# Mutating an antibody Fv against a Rubritalea thioredoxin-like protein

The target was a thioredoxin-like protein from the bacterium Rubritalea. Its site combined strands, neighbouring loops and the C-terminal helix, a surface rich in charged side chains.

Target sequence: MNIIKKLSITLFALLAFSGISLAGDGWMTNIEQALAKAKTSKKPVMVEFTGSDWCPPCIRMHKQVFSKDEFLKKASKGFILVKIDIPNGNKDLRAKNEPVLQKHKVRGVPTVIVFSPEGTELDRFTASSYPDVKSFLAKLKESLKS

Starting Fv: VH: QVQLQQSDAELVKPGASVKISCKASGYTLTQSLVHWAKQKPEQGLEWIGYIIADNGSTKYNEKFKGKATLTADKSSSTAYMQLNSLTSEDSAVYFCKRSTRSHWGQGTTLTVSS VL: DIQMTQSPASLSVSVGETVTITCRASENIDNFLAWYQQKQGKSPQLLVYAASFLEDGVPSRFSGSGSGTQYSLKINSLQSEDFGSYYCQHILKLPYTFGGGTRLEIK

Folding the sequences together gives this model.
């Protein structure tokens, strides 16, 4: 069927062209840029500190929560999302980000910090304590009670 | 189940120091920030500061820098506020509060009198 | 510092009436505002956060509204247990200042 074949090609091209989804999936990689954006957009900032290729609870959180379309859609409406990764397999990225963990006194991964739009820390927690989309979104909402 | 139990009322002389405790039960102290507030009779509340119990980091209202020192002891699940160089203006009820939830301590009355 | 001006300072009302308490911020606080209830001799209790979200367990007769610099707490059909003091607080930036309070009294 030509329509189904065209739909499949179009969907694949949209996913490949949504390789912009790496740029458009809602995750920034720089806290200072995110905080600058937060002041303008009046959104709080959620920062995930993670070890993407060696930290088992971090890998589970990626699969079960942070990569889910439901999470990305709902969380990005209310929050600017930032990922700070310290992988073993990318020494340049790790060297860039380890000082960021030190600056924010992050002692382990996966850790989440929630900042107000003005950059004040509202909450911090172990991400893997909230291992599904529903429970994680509820915890983000709680962070606004500060 | 969840409680923040503060230390008993204090009667102290001007110039002394006092350390008010806030013991958490029913949750892990490092799961939240601990905020502190001051309330004088017939007056509003003043925010003093917070401590991140997990790593000891603090933020203070500038009005209370030098007056208040916030600490936390993870092993005893207790947050502390020390008030230094006490004057009659420090007489108040002091509250601790868990962030992200509605749990407050019961308050600690401090009376500074000659 | 962001100043929070709360009004009225006190209010005398009967059970069953509807009450509105207002809080004005000296600058835009972007809905980073909480409402607390404090009964005589007790600690404050959270009623509303983020301007309009009701804390779990708070009766639906309470509601928060507002934006920018102007916020309100409304109590529909006042009950005897609602008497006490009410405070707003912003949490946009340090210091997290409180309003001066509203004492809600019977009669």

Numbering runs sequentially along each chain. Antibody residues carry a VH or VL prefix, and residues without one belong to the target. All structures and binding outcomes here were computed, with nothing measured in the lab.

In the starting model, CDR-H2 faced K105, R107 and R124, while CDR-H3 met D123, E142, S143 and the terminal S146. VL covered K42, P44, the loop from S116 to T120, and the helix lysines K141 and K145.

## 1. VH N55A and VH K97P

VH N55 in CDR-H2 lay against K105 and hydrogen-bonded to its backbone, and VH K97 in CDR-H3 bonded to the backbone of S146. The double mutant ranked far worse than the start and was dropped.

Its pose was too uncertain to assign contacts. Both replacements remove hydrogen-bonding groups, and proline may also have distorted the base of CDR-H3, but their effects could not be separated.

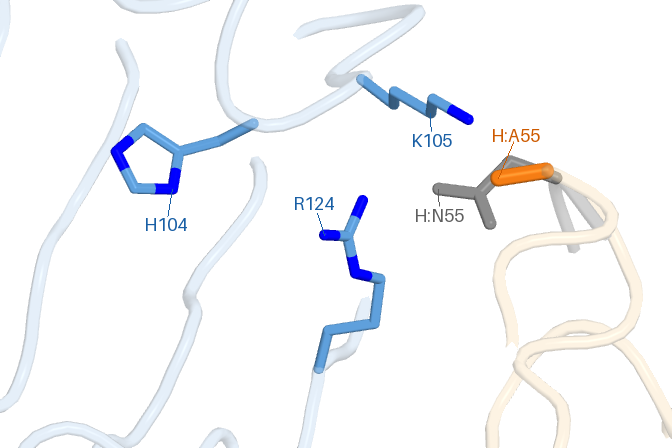
VH N55A is overlaid on the starting pose, with the old side chain gray, the new one orange, and target H104, K105 and R124 blue. Each close-up shows one of several predicted models, with close polar atoms joined by dashes; the description keeps to bonds found in a majority of the models.

## 2. VH T100G and VL D30A

VH T100 in CDR-H3 rested against D123, E142 and S143, while VL D30 in CDR-L1 formed a salt bridge with K42. Together the mutations were predicted to strengthen binding, and this became the best design so far.

VH G100 only skimmed the target, and VL A30 touched K42 without the charge pair. Nearby, VH L33 reached D123 and VH S99 hydrogen-bonded to it. Removing the branched threonine may have let the loop settle, though neither mutation was tested alone.

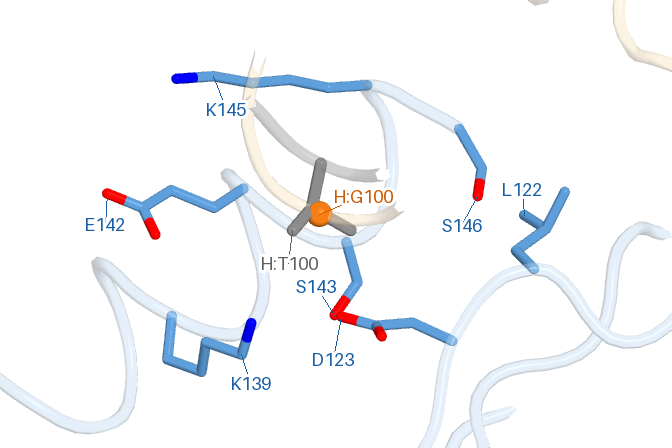
VH T100G is shown with target residues including D123, E142 and S143.

## 3. VH K97S

In the updated design, VH K97 made only glancing contact with K145 and S146. Computed binding went down with serine, so lysine stayed.

Serine held no lasting contact, and the salt bridge from VH R101 to E142 disappeared. The long lysine may help position CDR-H3 even when it contributes little direct contact.

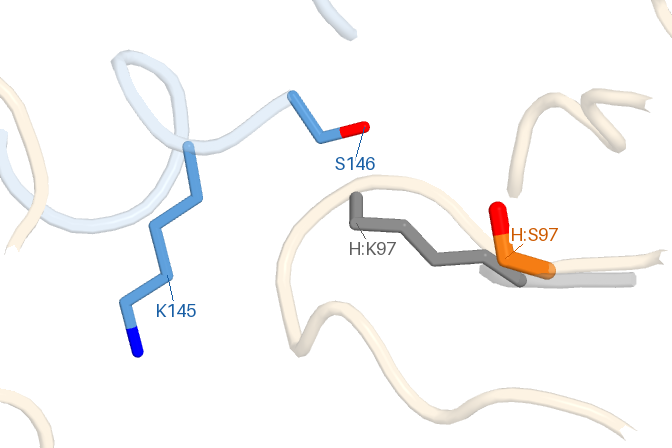
VH K97S appears beside target K145 and S146.

## 4. VH N55D

VH N55 leaned on K105 at this stage. Turning its amide into a carboxylate was computed to be unfavorable, and the mutation was discarded.

Aspartate still touched K105 but formed no salt bridge with it. VH D54 gained one with R107, and VH R101 gained contact with E142, so the contacts did not explain the decline. Placing two acids side by side may have carried a cost.

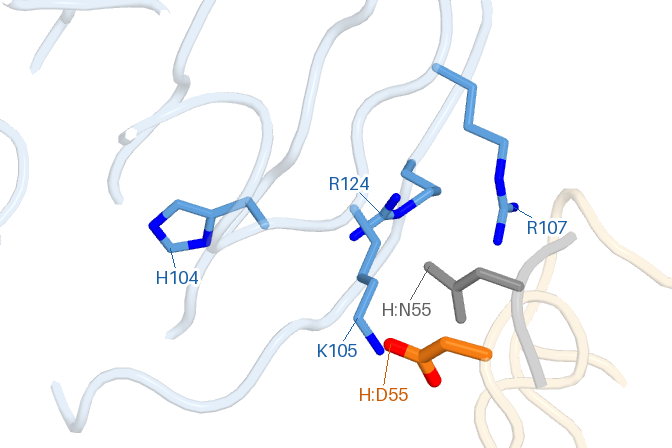
VH N55D is drawn with target H104, K105, R107 and R124.

## 5. VH A53V

VH A53 sat in CDR-H2 without a stable target contact. The valine mutant ranked far better and took over as the best design so far.

Valine did not engage the target either. However, VH Q31 in CDR-H1 gained hydrogen bonds to T111 and T126 and contact with F125. The added bulk probably shifted the neighbouring loop toward these strand residues, whose threonines suit a glutamine amide. The VH R101 salt bridge to E142 was lost, suggesting that it was dispensable.

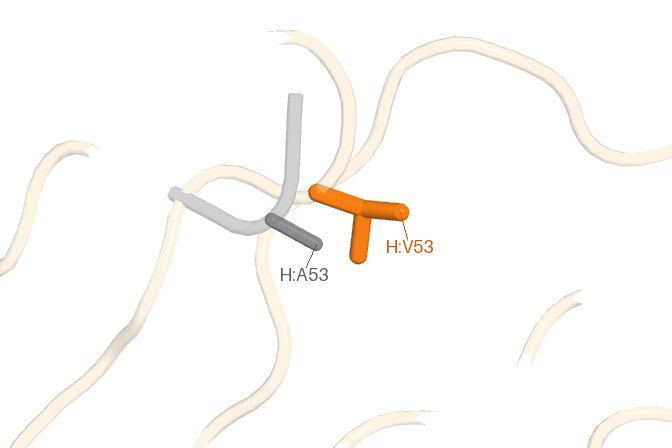
VH A53V is shown with no target residue close enough to draw.

## 6. VL Y49F

The framework residue VL Y49 lay across K141, L144 and K145 on the helix. Removing its hydroxyl left computed binding essentially unchanged, and tyrosine was retained.

Phenylalanine met the same residues. The ring seemed to be what mattered, offering a flat surface to the leucine and the hydrocarbon stems of the lysines.

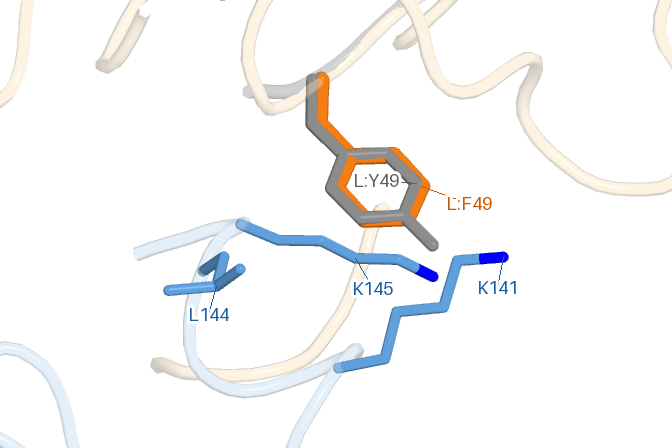
VL Y49F is pictured against target K141, L144 and K145.

## 7. VH T30G

VH T30 in CDR-H1 had no consistent partner on the target. Glycine here was expected to enhance affinity, and the mutant became the best design so far.

Glycine made no steady contact of its own, but new hydrogen bonds linked the VL L92 backbone to T120 and VL Y96 to S146. Extra backbone freedom beside VH Q31 may have let the whole Fv seat differently, although the evidence was indirect.

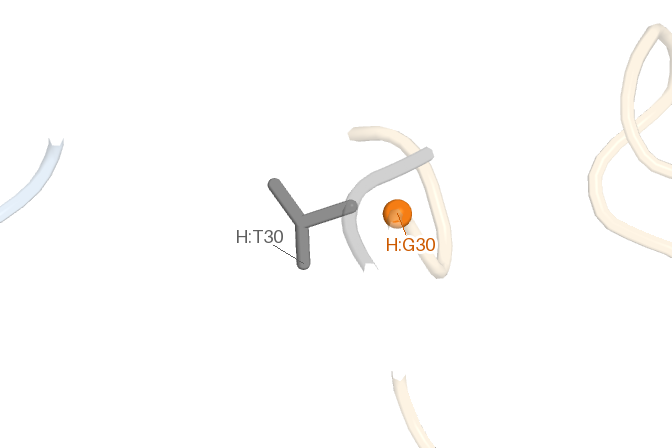
VH T30G appears without any target residue in drawing range.

## 8. VH G100E

VH G100 lightly brushed D123, K139, E142, S143 and S146. With glutamate, computed binding went down sharply, so glycine remained.

Glutamate merely grazed Y130, K139 and E142. VH Q31 lost its bond to T111, VH L33 left E121, and VH K74 came near the like-charged R107. New hydrogen bonds from the VH R101 backbone to E142 and from VL Y96 to T120 apparently did not compensate. Crowding was a likely cause, perhaps compounded by repulsion from D123 and E142.

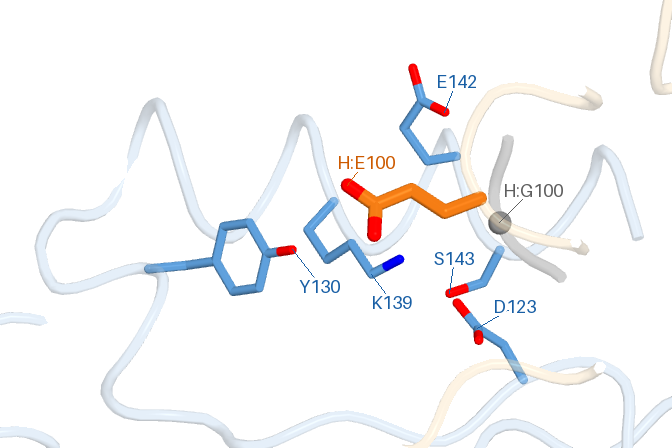
VH G100E is shown among target D123, Y130, K139, E142 and S143.

## 9. VH I52V

VH I52 in CDR-H2 pressed against the strand residue R124. The valine mutant ranked about level with the best design so far and was not adopted.

Valine preserved that contact. A branched aliphatic side chain one carbon smaller seemed sufficient to support the arginine.

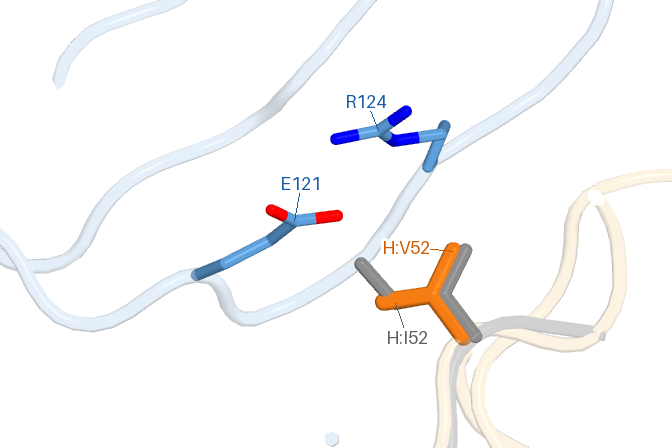
VH I52V is drawn next to target E121 and R124.

## 10. VH L33Q and VL L94I

VH L33 in CDR-H1 contacted E121 and D123, and VL L94 in CDR-L3 rested on T120. The pair was predicted to weaken binding, and both leucines were kept.

Glutamine hydrogen-bonded to S146 and the E121 backbone, while isoleucine scarcely reached T120. Meanwhile, bonds vanished between VH Q31 and T111, VH N55 and the K105 backbone, and VH S99 and D123. The new polar contacts seemed to come at the expense of an established network, though either mutation could have been responsible.

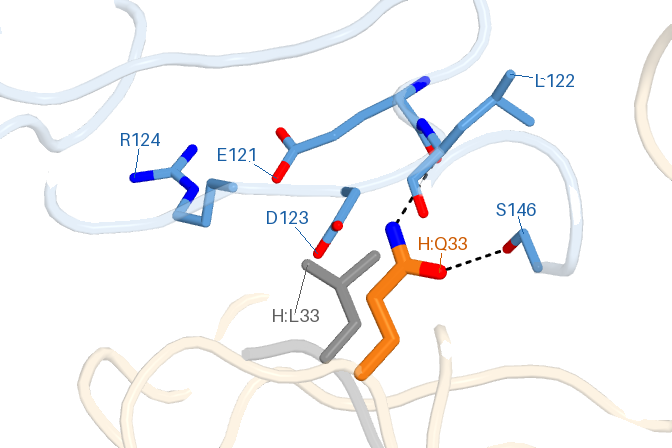
VH L33Q appears with target residues including E121, D123 and S146.

## 11. VH S32T and VL F53Y

VH S32 in CDR-H1 just reached R124, and VL F53 in CDR-L2 lay against K141. The combination was computed to be roughly neutral, and neither mutation was carried forward.

Threonine stayed at the edge of R124 and tyrosine stayed on K141. The added methyl and hydroxyl groups apparently found no new partners.

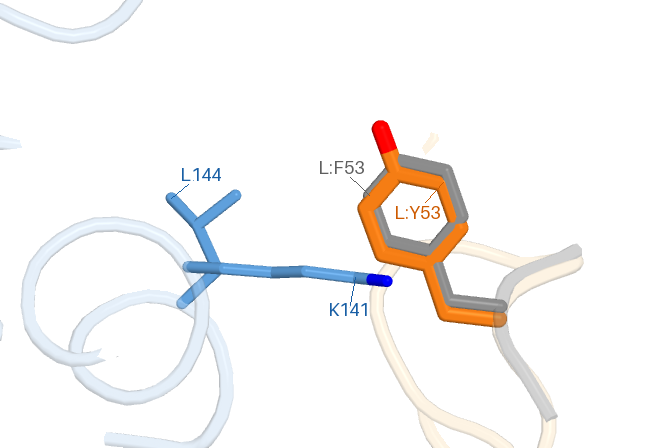
VL F53Y is shown beside target K141 and L144.

## 12. VH R98K

VH R98 in CDR-H3 placed a positive charge near K139. Lysine was expected to leave affinity about where it was, so arginine stayed.

The replacement was also positive and also near K139. Any repulsion presumably persisted, so this mutant did not test the value of removing the charge.

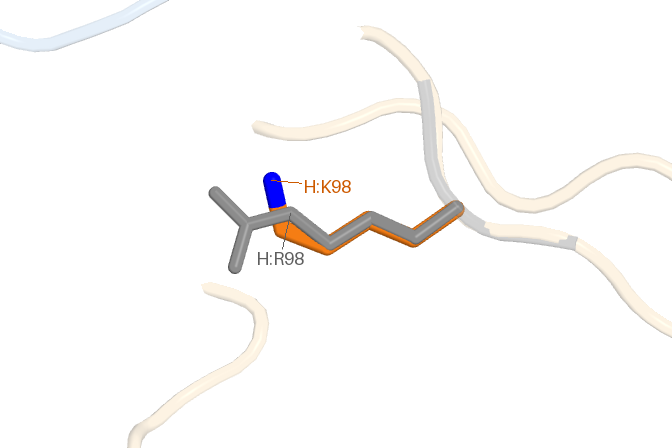
VH R98K is pictured with no target residue near enough to include.

## 13. VL F53Y

VL F53, which contacted K141, was now mutated on its own. The ranking hardly moved, and phenylalanine was retained.

Tyrosine made the same contact. As at VL position 49, the helix seemed to accept an aromatic ring with or without a hydroxyl. The result also suggested that VH S32T had done little in mutant 11.

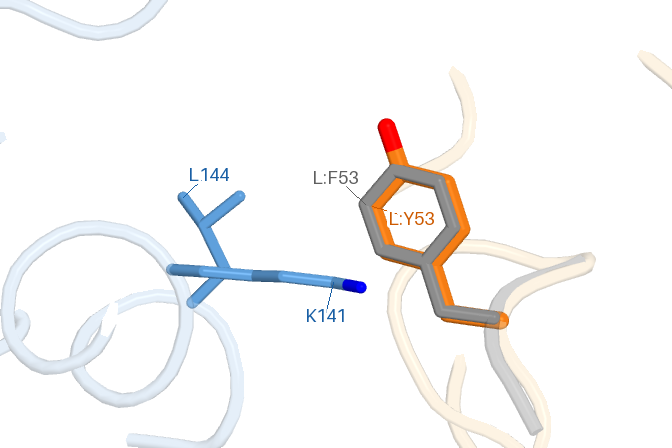
The single mutation VL F53Y is drawn with target K141 and L144.

## 14. VH G100Y

Tyrosine replaced VH G100, which skimmed D123, S146 and the helix around E142. This was computed to be strongly unfavorable, and the mutant was set aside.

The ring settled against E142, and the VH R101 backbone bonded to that residue. As with glutamate, VH Q31 lost its bond to T111 and VH L33 lost E121. Similar losses from an acid and a neutral aromatic pointed to size as the shared problem.

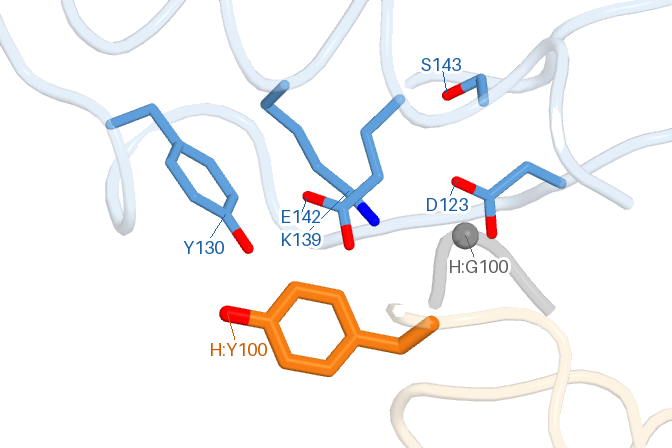
VH G100Y is shown with target D123, Y130, K139, E142 and S143.

## 15. VH I52F

VH I52, resting against R124, was exchanged for phenylalanine. The mutation was expected to reduce affinity greatly and was not kept.

The ring touched both E121 and R124, VH S57 bonded to K105, and VL A50 reached L144. However, VH Q31 lost its T111 bond and R124 contact, and VH L33 left E121. The larger side chain probably displaced CDR-H1 from the strands.

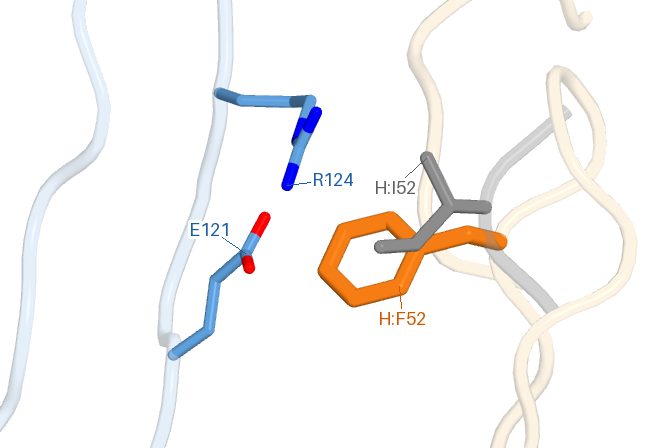
VH I52F appears alongside target E121 and R124.

## 16. VL L94F

VL L94 covered T120 in the target loop. Computed binding held about steady with phenylalanine, and leucine remained in place.

The ring contacted T120 and gained no other partner. This position seemed to have room for extra bulk without rewarding it.

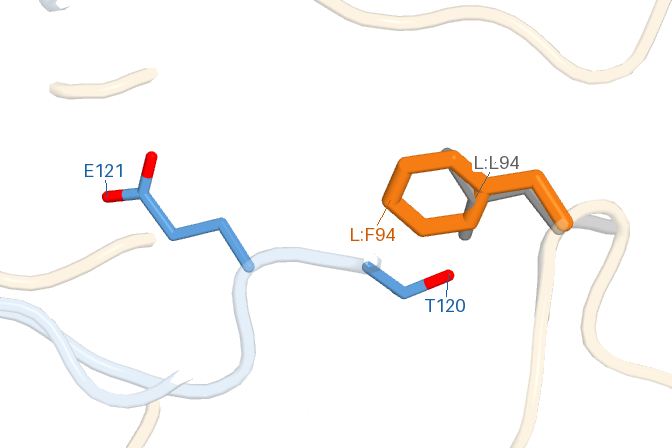
VL L94F is pictured near target T120 and E121.

## 17. VH I52K

Lysine was substituted for VH I52, the hydrophobic partner of R124. This mutant ranked far worse, leaving the best design so far unchanged.

Lysine formed a salt bridge with E121 but brought its charge close to R124. Contacts appeared from VH H35 to S146, VH S57 to K105 and VL A50 to L144. Hydrogen bonds were lost from VH Q31 to T111, the VH D54 backbone to R107, and the VL L92 backbone to T120. Since phenylalanine fared similarly and valine was tolerated, excess reach was the likely problem, with repulsion possibly adding to it.

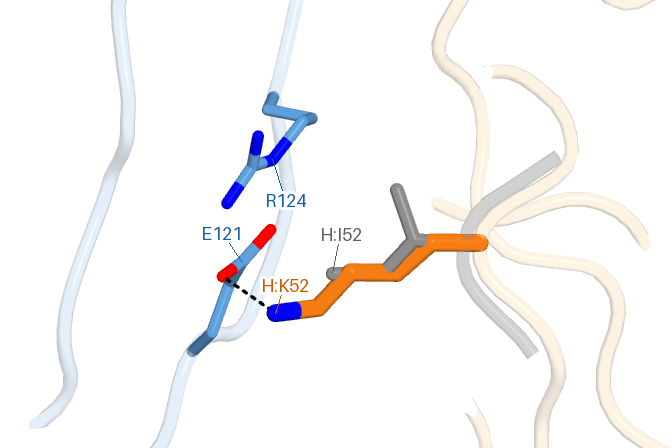
VH I52K is shown with target E121 and R124.

## The final design and what the target favored

The overall best was mutant 7, which carried VH T30G, VH A53V, VH T100G and VL D30A. It ranked far better than the start, and its interface was predicted with confidence.

Final Fv: VH: QVQLQQSDAELVKPGASVKISCKASGYTLGQSLVHWAKQKPEQGLEWIGYIIVDNGSTKYNEKFKGKATLTADKSSSTAYMQLNSLTSEDSAVYFCKRSGRSHWGQGTTLTVSS VL: DIQMTQSPASLSVSVGETVTITCRASENIANFLAWYQQKQGKSPQLLVYAASFLEDGVPSRFSGSGSGTQYSLKINSLQSEDFGSYYCQHILKLPYTFGGGTRLEIK

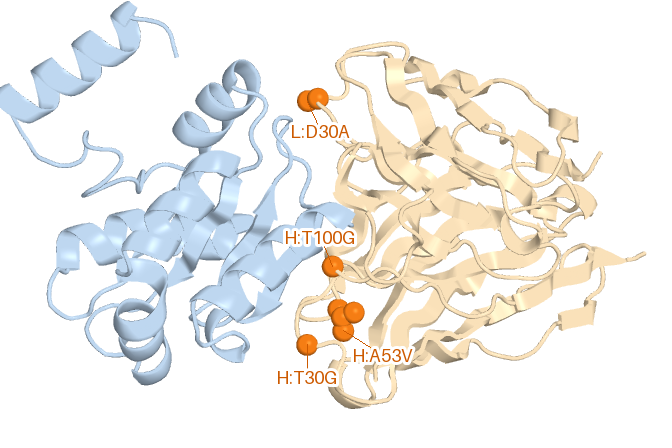
The final complex shows the target in pale blue, the Fv in pale orange, and side chains that differ from the start as orange spheres.

On VH, the predictions favored polar contacts supported by aliphatic side chains. VH Q31 bonded to T111 and T126, VH S99 to D123, and VH K97 to S146, while the VH D54 backbone and neutral VH N55 held R107 and K105. VH L33 covered E121 and D123, and a compact isoleucine or valine at VH position 52 suited R124. Valine at VH position 53 and glycine at VH position 30 helped without steady target contact, probably by shaping the loops.

On VL, either phenylalanine or tyrosine served at positions 49 and 53 against the helix, where VL E55 paired with K145. VL F32 covered P44, P117 and L122. VL I91 through VL L94, with VL Y96, supplied packing and hydrogen bonds from S116 to L122 and at S146.

The predictions argued against large side chains at VH positions 52 and 100, aspartate at VH position 55, and trading VH K97 for serine. Above all, they favored preserving the fit of CDR-H1 on the strands: mutants that lost the bond between VH Q31 and T111 ranked worse, whatever new contacts they gained.